# Editing a minibinder against an Acidobacteriota transport-associated protein

The starting design was a 66-residue minibinder against a transport-associated protein from Acidobacteriota, possibly a single domain of it.

Target: MLPYYGVFDNLAFSINGSSVTLYGQVVRPTTRSDAEHAVKRIPGITRVVNNIRVLPLSRIDDSIRNQTYRSIARTGGLYRYLQGTNPSIHIVVDRGHVTLEGIVSGRGDRTLAYVAANQVPGVFSVTNNLRVNGESELR

Starting design: MSKEEKAKRVFEALRELSEINSYGNGDLSPAEQEALKEIERFSEKKKGKEVYVSLTSGRLRIEDEE

Predicted complex (target, then binder):
């Protein structure tokens, strides 16, 4: 099985000096381990802390992932955000809680994605973390 | 190696975990473009001790020094 970072995964990192901490939620355990190995090979990185969580094995969550993907894909032009090897919308599902991460072109698309995800049977909640391109979120 | 260079190498290493099709791996998502821009801006400032970057959302946070 080839490890990869895909539409159902979330990855982040932090750097403090020569130490890197990895964060995220991933479907496959191999994504977590490969992320750590890839960063460890970088010259100048002396420590890697791996805080990536592997999402629970869940047929219900897998069903929600597939249905949420399809619901967004069939909604008003949103399929373009799901195409390619590195989609612009990521769908994180954890025990029935859906989080939308990424960037979309406009506020309308952000709202439509949220509505589409909420239509999926069995979803307990939808958190809309999508950014709109051109809007600052600096803190 | 500078903090900017380390951050870019970590970013690229994690990005290579993306499924790679027959096209190779040239195109950046909007979130990845934002993450790279924030990494570059980071190098232009005196900064706190820790910088967080999300590949998925492009969000950046800088932890304050005390």
């Amino acid at each position: 099985m080839l490890p990869y970072y895909g539409v159902f995964d979330n990855l982040a990192f932090s750097i403090n000096g020569s130490s890197v901490t990895l964060y995220g939620q991933v479907v496959r355990p191999t994504t977590r381990s490969d992320a750590e190995h890839a960063v460890k090979r970088i010259p100048g990185i002396t420590r890697v802390v791996n805080n990536i969580r592997v999402l629970p094995l869940s047929r219900i969550d897998d069903s929600i992932r597939n249905q949420t993907y399809r619901s967004i894909a069939r909604t008003g032009g949103l399929y373009r955000y799901l195409q390619g090897t590195n989609p612009s919308i990521h769908i994180v599902v954890d025990r029935g809680h859906v989080t939308l991460e990424g960037i979309v072109s406009g506020r309308g698309d952000r709202t439509l994605a949220y509505v589409a995800a909420n239509q999926v049977p069995g979803v307990f909640s939808v958190t809309n973390n999508l950014r709109v391109n051109g809007e600052s979120e600096l803190r | 190696m500078s903090k900017e260079e380390k951050a870019k190498r970590v970013f690229e290493a994690l990005r290579e975990l993306s499924e790679i099709n027959s096209y190779g791996n040239g195109d950046l998502s909007p979130a990845e473009q934002e993450a790279l821009k924030e990494i570059e801006r980071f190098s232009e400032k005196k900064k706190g001790k820790e910088v967080y970057v999300s590949l998925t959302s492009g969000r950046l946070r800088i932890e304050d020094e005390e």

The binder's first helix laid Val10, Phe11 and Leu14 against a hydrophobic target patch around Phe13. Alongside, binder Val51, Val53 and Leu55 made backbone hydrogen bonds with target Ile15, Phe13 and Leu11, while the following loop and strand reached target Glu101 and Arg131. All structures and outcomes here came from computation, not experiment. Each step edited the incumbent, the best design so far, and was compared with it.

## Step 1: S18H

S18H left predicted binding about level, and the starting design stayed. Ser18, in the binder's first helix, had only grazed the target. The longer histidine hydrogen-bonded to target Asn86 and the backbone of Tyr5, but these bonds brought no evident advantage.

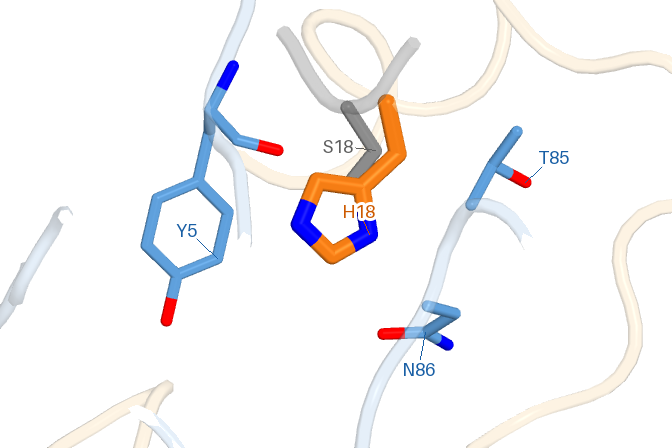
S18H near target Tyr5, Thr85 and Asn86, with the old side chain gray, the new one orange and target residues blue. Each close-up shows one of several predicted models, with close polar atoms joined by dashes; the discussion ignores those that don't recur across predictions.

## Step 2: K49R/R59E

K49R/R59E was a poorer predicted binder and was dropped. Binder Lys49, in the first strand, had hardly met the target, whereas Arg59, in the second, had formed salt bridges with target Glu101 and Glu137. Placing another acid there may have caused repulsion, but the variant could not be positioned reliably and neither edit was tested alone.

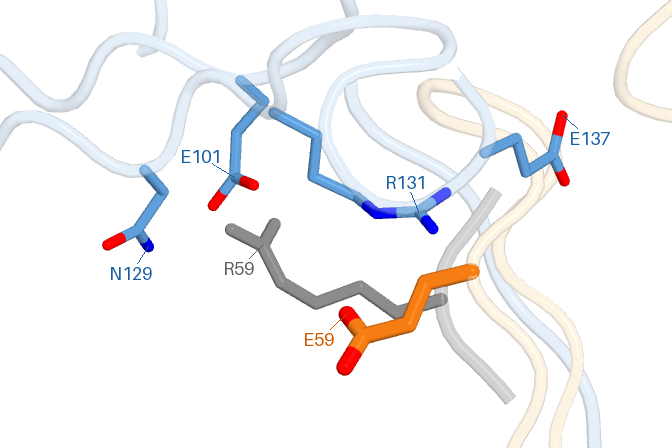
R59E with target Glu101, Asn129, Arg131 and Glu137.

## Step 3: R59L

R59L gave a better predicted binder and became the incumbent. Leucine gave up the salt bridges and the hydrogen bond to target Asn129 but still leaned against target Arg131, which binder Ser57 now also lay against. The salt bridges were evidently dispensable. A neutral side chain may suit a site bordered by both acidic and basic residues.

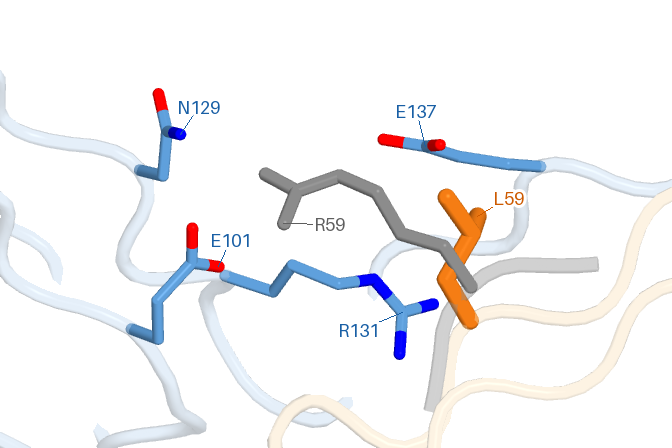
R59L with target Glu101, Asn129, Arg131 and Glu137.

## Step 4: I20R

Predicted binding hardly moved with I20R, which was not kept. Like the isoleucine in the binder's first helix, arginine rested against target Tyr4, and it added a salt bridge to target Asp34. Exposed charge pairs compete with water, which may explain the lack of benefit.

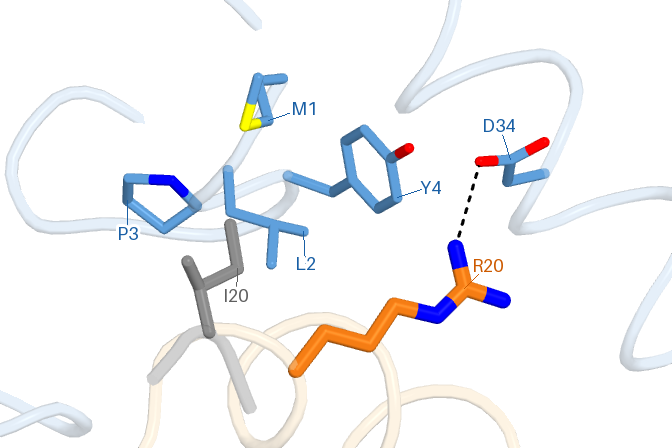
I20R near target Pro3, Tyr4 and Asp34.

## Step 5: L14D/I20W

L14D/I20W was a far poorer predicted binder and was discarded. No dependable pose emerged, so the new contacts were unknown. Binder Leu14 had nestled among target Phe13, Ala35 and Val39, where burying a charged aspartate should be costly. That was the likelier cause, although the bulky tryptophan at binder position 20 could have contributed.

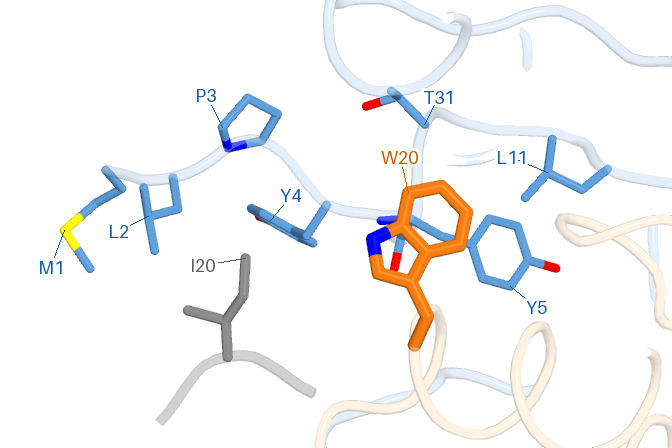
I20W near target Tyr4, Tyr5, Leu11 and Thr31, with the variant laid onto the earlier design's pose.

## Step 6: L17V/Y23G

With L17V/Y23G the design became a better predicted binder, and both edits were carried forward. Valine, in the binder's first helix, lost Leu17's backbone hydrogen bond to target Tyr5, kept its contacts with target Asp34 and Ala35, and added Thr31. In the following binder loop, Tyr23 had made no lasting contact, and glycine just brushed target Thr85. A closer helix fit or a freer loop could each account for the gain.

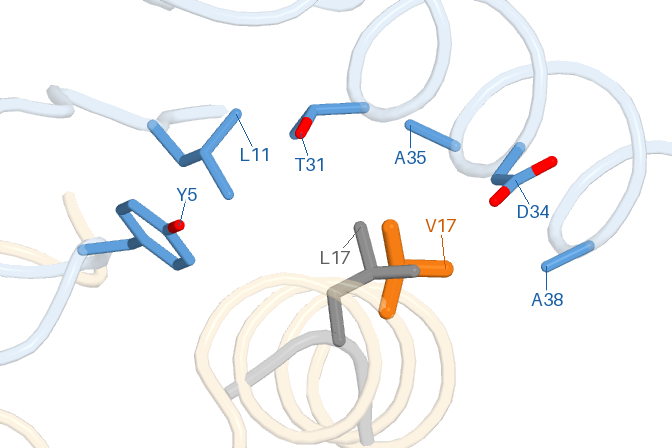
L17V among target Tyr5, Thr31, Asp34, Ala35 and Ala38.

## Step 7: I20K

I20K was neither a better nor a poorer predicted binder, so the incumbent stood. Binder Ile20 no longer touched the target consistently, and neither did lysine. Together with the arginine result, this suggested a peripheral position that tolerated positive charge.

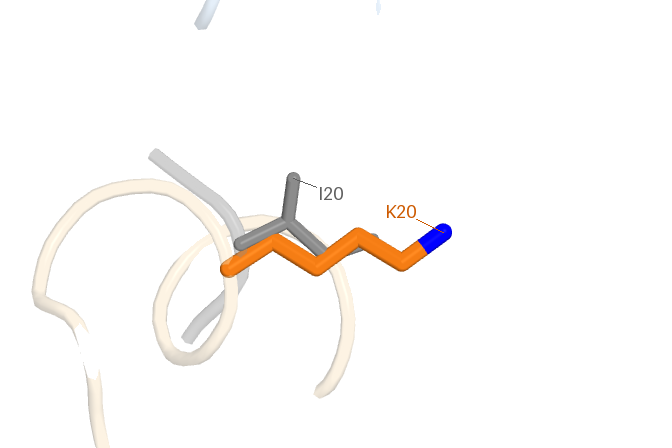
I20K, with no target residue close enough to be drawn.

## Step 8: A7V/N25S

A7V/N25S took over as incumbent, being a better predicted binder. In the binder's first helix, Ala7 had scarcely reached target Phe13, while the larger valine settled against it. Loop residue Ser25 stayed loosely near target Thr85, as asparagine had, and binder Asn21 gained contact with target Thr30. Fuller coverage of the phenyl ring was a plausible reason, though the edits were not separated.

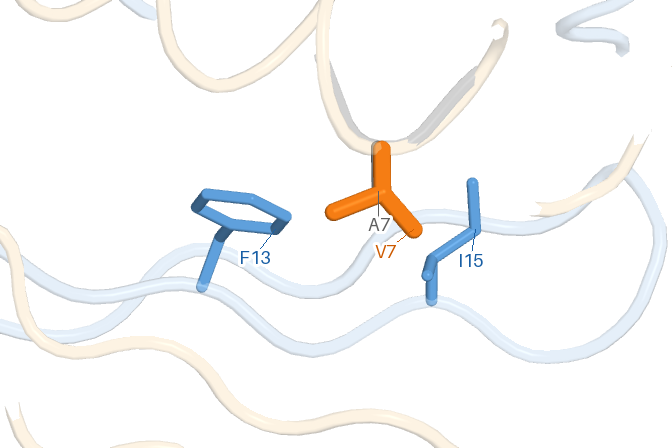
A7V beside target Phe13 and Ile15.

## Step 9: E34I

E34I produced a better predicted binder and was retained. Glu34, in the binder's second helix, had skimmed target Asn133, and isoleucine skimmed both that residue and target Ile103. A nonpolar neighbor may suit Ile103, but such faint contacts did not really explain the gain.

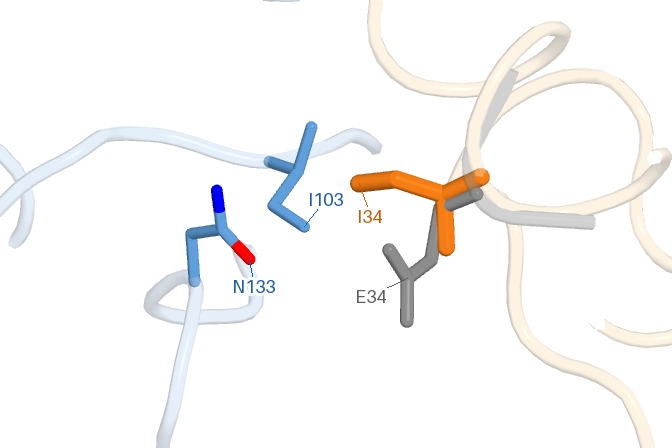
E34I near target Ile103 and Asn133.

## Step 10: L14M/L55R

A far poorer predicted binder resulted from L14M/L55R, which was rejected. Binder Leu14 had contacted target Phe13, Leu22, Ala35 and Val39, of which methionine kept only Phe13. Arginine at binder loop position 55 preserved the backbone bond to target Leu11 but traded contact with Phe13 for Tyr5. Both edits thinned the hydrophobic core, so either could have been responsible.

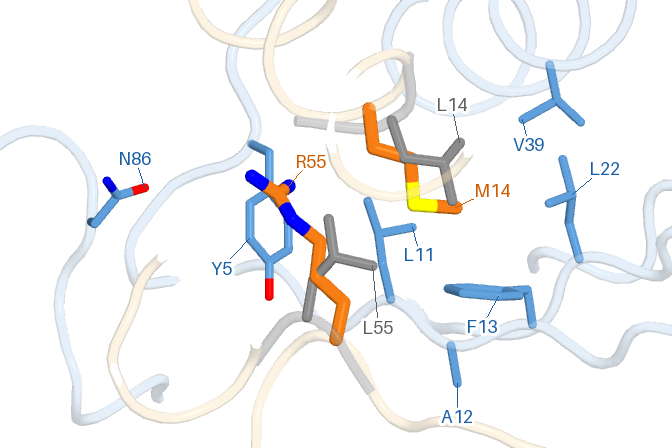
L14M/L55R with target Tyr5, Leu11, Phe13, Leu22 and Val39.

## Step 11: S22W

S22W made the design a poorer predicted binder and was not adopted. Ser22, at the end of the binder's first helix, had sat against target Tyr4 and Tyr5. Tryptophan lay against target Thr85 instead, and binder Ser25 lost its backbone hydrogen bond to that residue. The large ring probably did not fit where serine had.

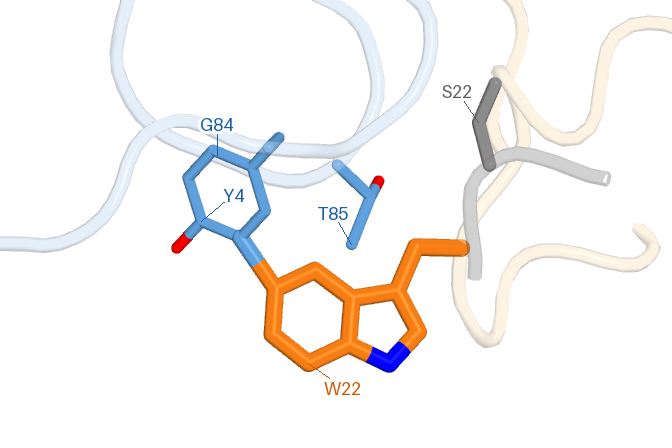
S22W near target Tyr4, Gly84 and Thr85, with the old binder laid onto the new pose.

## Step 12: I34L/T56S

The incumbent survived I34L/T56S, a poorer predicted binder. Binder position 34 remained marginal as leucine. In the binder loop between the strands, serine kept Thr56's hydrogen bond to target Asn10 and its contact with His90, but lost Glu101 and the bond to the Leu11 backbone. Threonine's methyl group may have filled space and oriented the hydroxyl, although I34L could share the blame.

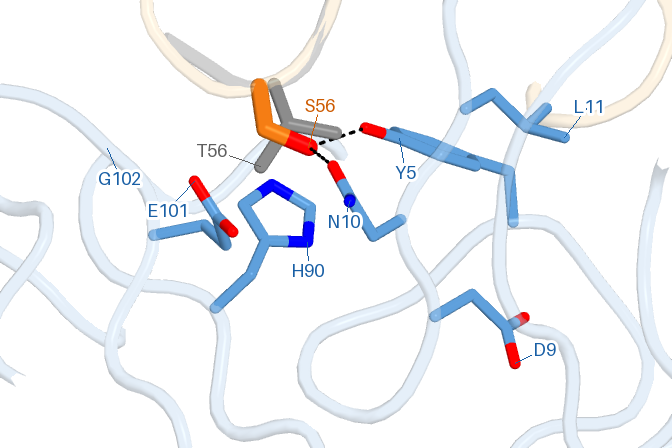
T56S with target Asn10, Leu11, His90 and Glu101.

## Step 13: S18Y/S57H

S18Y/S57H was a poorer predicted binder and was set aside. Tyrosine turned binder position 18's faint contacts into firm ones with target Gly6, Asp9 and Leu11. Histidine, in the loop between the binder's strands, added target Glu101 and a bond to the Gly102 backbone. However, binder Asp27 and Ser29 let go of target Asn86, suggesting that the added bulk disturbed the fit elsewhere.

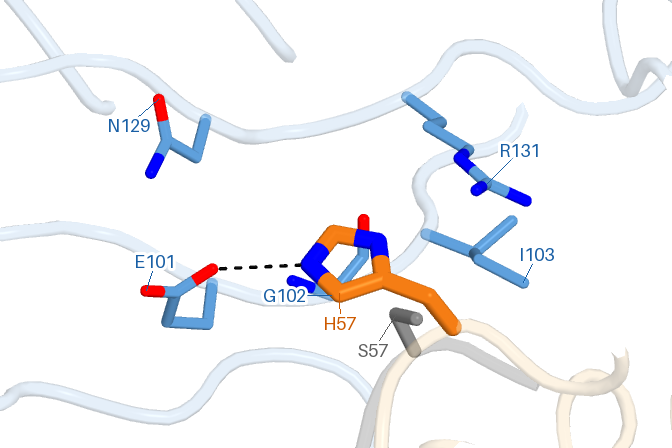
S57H with target Glu101, Gly102, Ile103 and Arg131.

## Step 14: E32Q/V53Y

E32Q/V53Y proved a far poorer predicted binder and went no further. Position 32, in the binder's second helix, only grazed target Asn86 either way. Tyrosine kept binder Val53's backbone pairing and side-chain contact with target Phe13, while binder Asn21 lost target Thr31. The contacts did not explain so large a drop, though crowding beside Phe13 was possible.

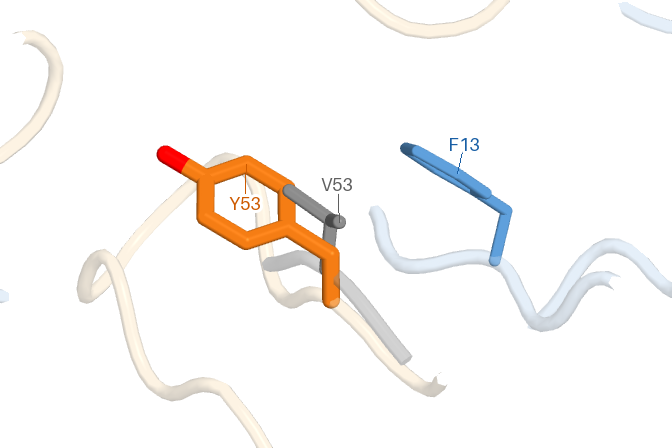
V53Y beside target Phe13.

## Step 15: S18K/F42Y

S18K/F42Y was a better predicted binder and replaced the incumbent. Lysine touched target Tyr4 and Leu11 as lightly as serine had, and also brushed Asn86. Position 42, in the binder's second helix, had no persistent target contact with either ring. Binder Ser25 gained a hydrogen bond to target Thr85, and binder Lys6 replaced Val7 and Val10 against target Ile15. The benefit seemed indirect and could not be assigned to one edit.

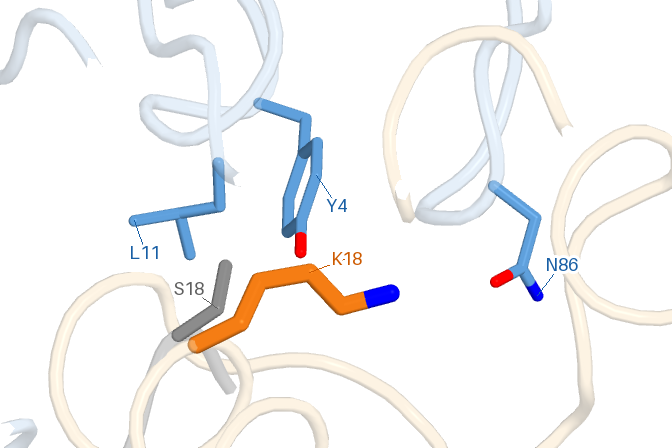
S18K near target Tyr4, Leu11 and Asn86.

## Step 16: V53L/S54A

V53L/S54A yielded a far poorer predicted binder, leaving the incumbent in place. In the binder's first strand, leucine kept valine's pairing with target Phe13, and position 54 stayed marginal. Binder Val17 lost target Thr31, and binder Asn21 lost its bond to target Thr30. As with tyrosine, a larger residue at 53 may have shifted the neighboring helix, but neither replacement was tested alone.

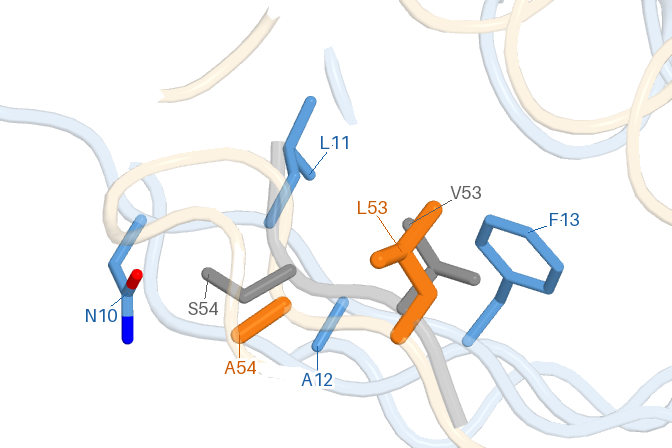
V53L/S54A along target Asn10, Leu11, Ala12 and Phe13.

## Step 17: L60D

L60D was a far poorer predicted binder and was not kept. Both leucine and aspartate, in the binder's second strand, made only fleeting target contact. Yet binder Val17 lost target Thr31, and binder Asn21 lost its bonds to target Arg28 and Thr30. Leu60 may have supported the binder's own fold, which a charged residue with low strand propensity could unsettle.

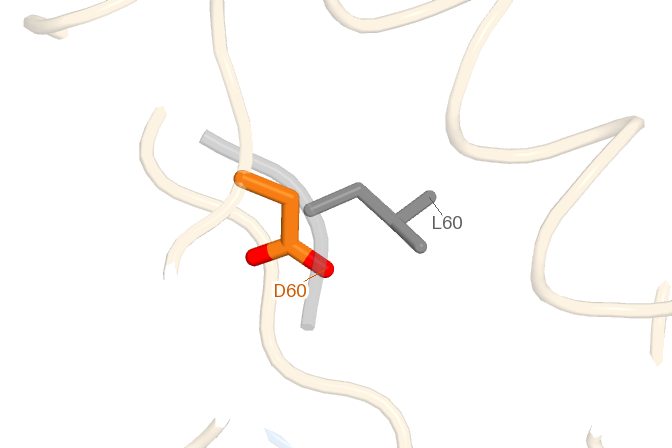
L60D, with no target residue close enough to be drawn.

## The resulting design

The best design came from step 15 and carried A7V/L17V/S18K/Y23G/N25S/E34I/F42Y/R59L. It was a far better predicted binder than the start, with a confidently modelled interface.

Final design: MSKEEKVKRVFEALREVKEINSGGSGDLSPAEQIALKEIERYSEKKKGKEVYVSLTSGLLRIEDEE

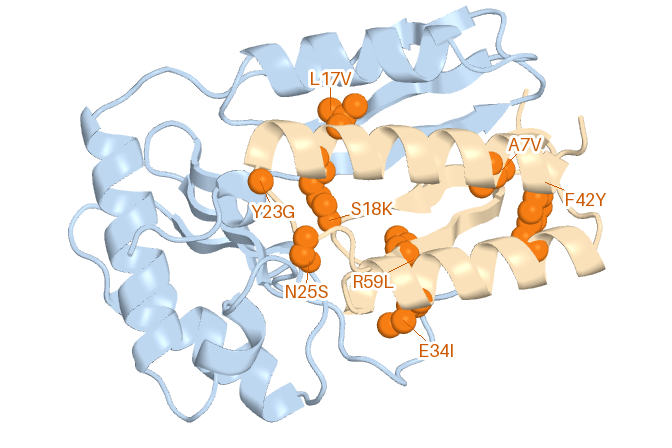
The final complex, with the target pale blue, the binder pale orange and side chains that differ from the start as orange spheres.

## What this target wants from a binder

The predictions favored a hydrophobic core around target Phe13, supplied by binder Val7, Val10, Phe11, Leu14, Val53 and Leu55. Leucine at 14 also reached target Leu22, Ala35 and Val39, while compact Val17 lay along the target helix at Thr31, Asp34 and Ala35. Backbone pairing with target Leu11, Phe13 and Ile15 persisted from start to finish, but retaining it was not enough when position 53 grew.

Around that core, the favored designs used small polar binder residues: Asn21 by target Thr30, Ser22 by Tyr4, Thr56 by Asn10 and Ser57 by Arg131. They preferred leucine to arginine at binder position 59 and isoleucine to glutamate at 34, and they retained Leu60 despite its minimal target contact.

The clearest things to avoid were tryptophan at binder position 22 and aspartate at 60. Paired edits also argued, less directly, against replacing Leu14, enlarging Val53, shrinking Thr56, or placing arginine at 55 or glutamate at 59. Extra hydrogen bonds and salt bridges at the rim did not by themselves make a better predicted binder.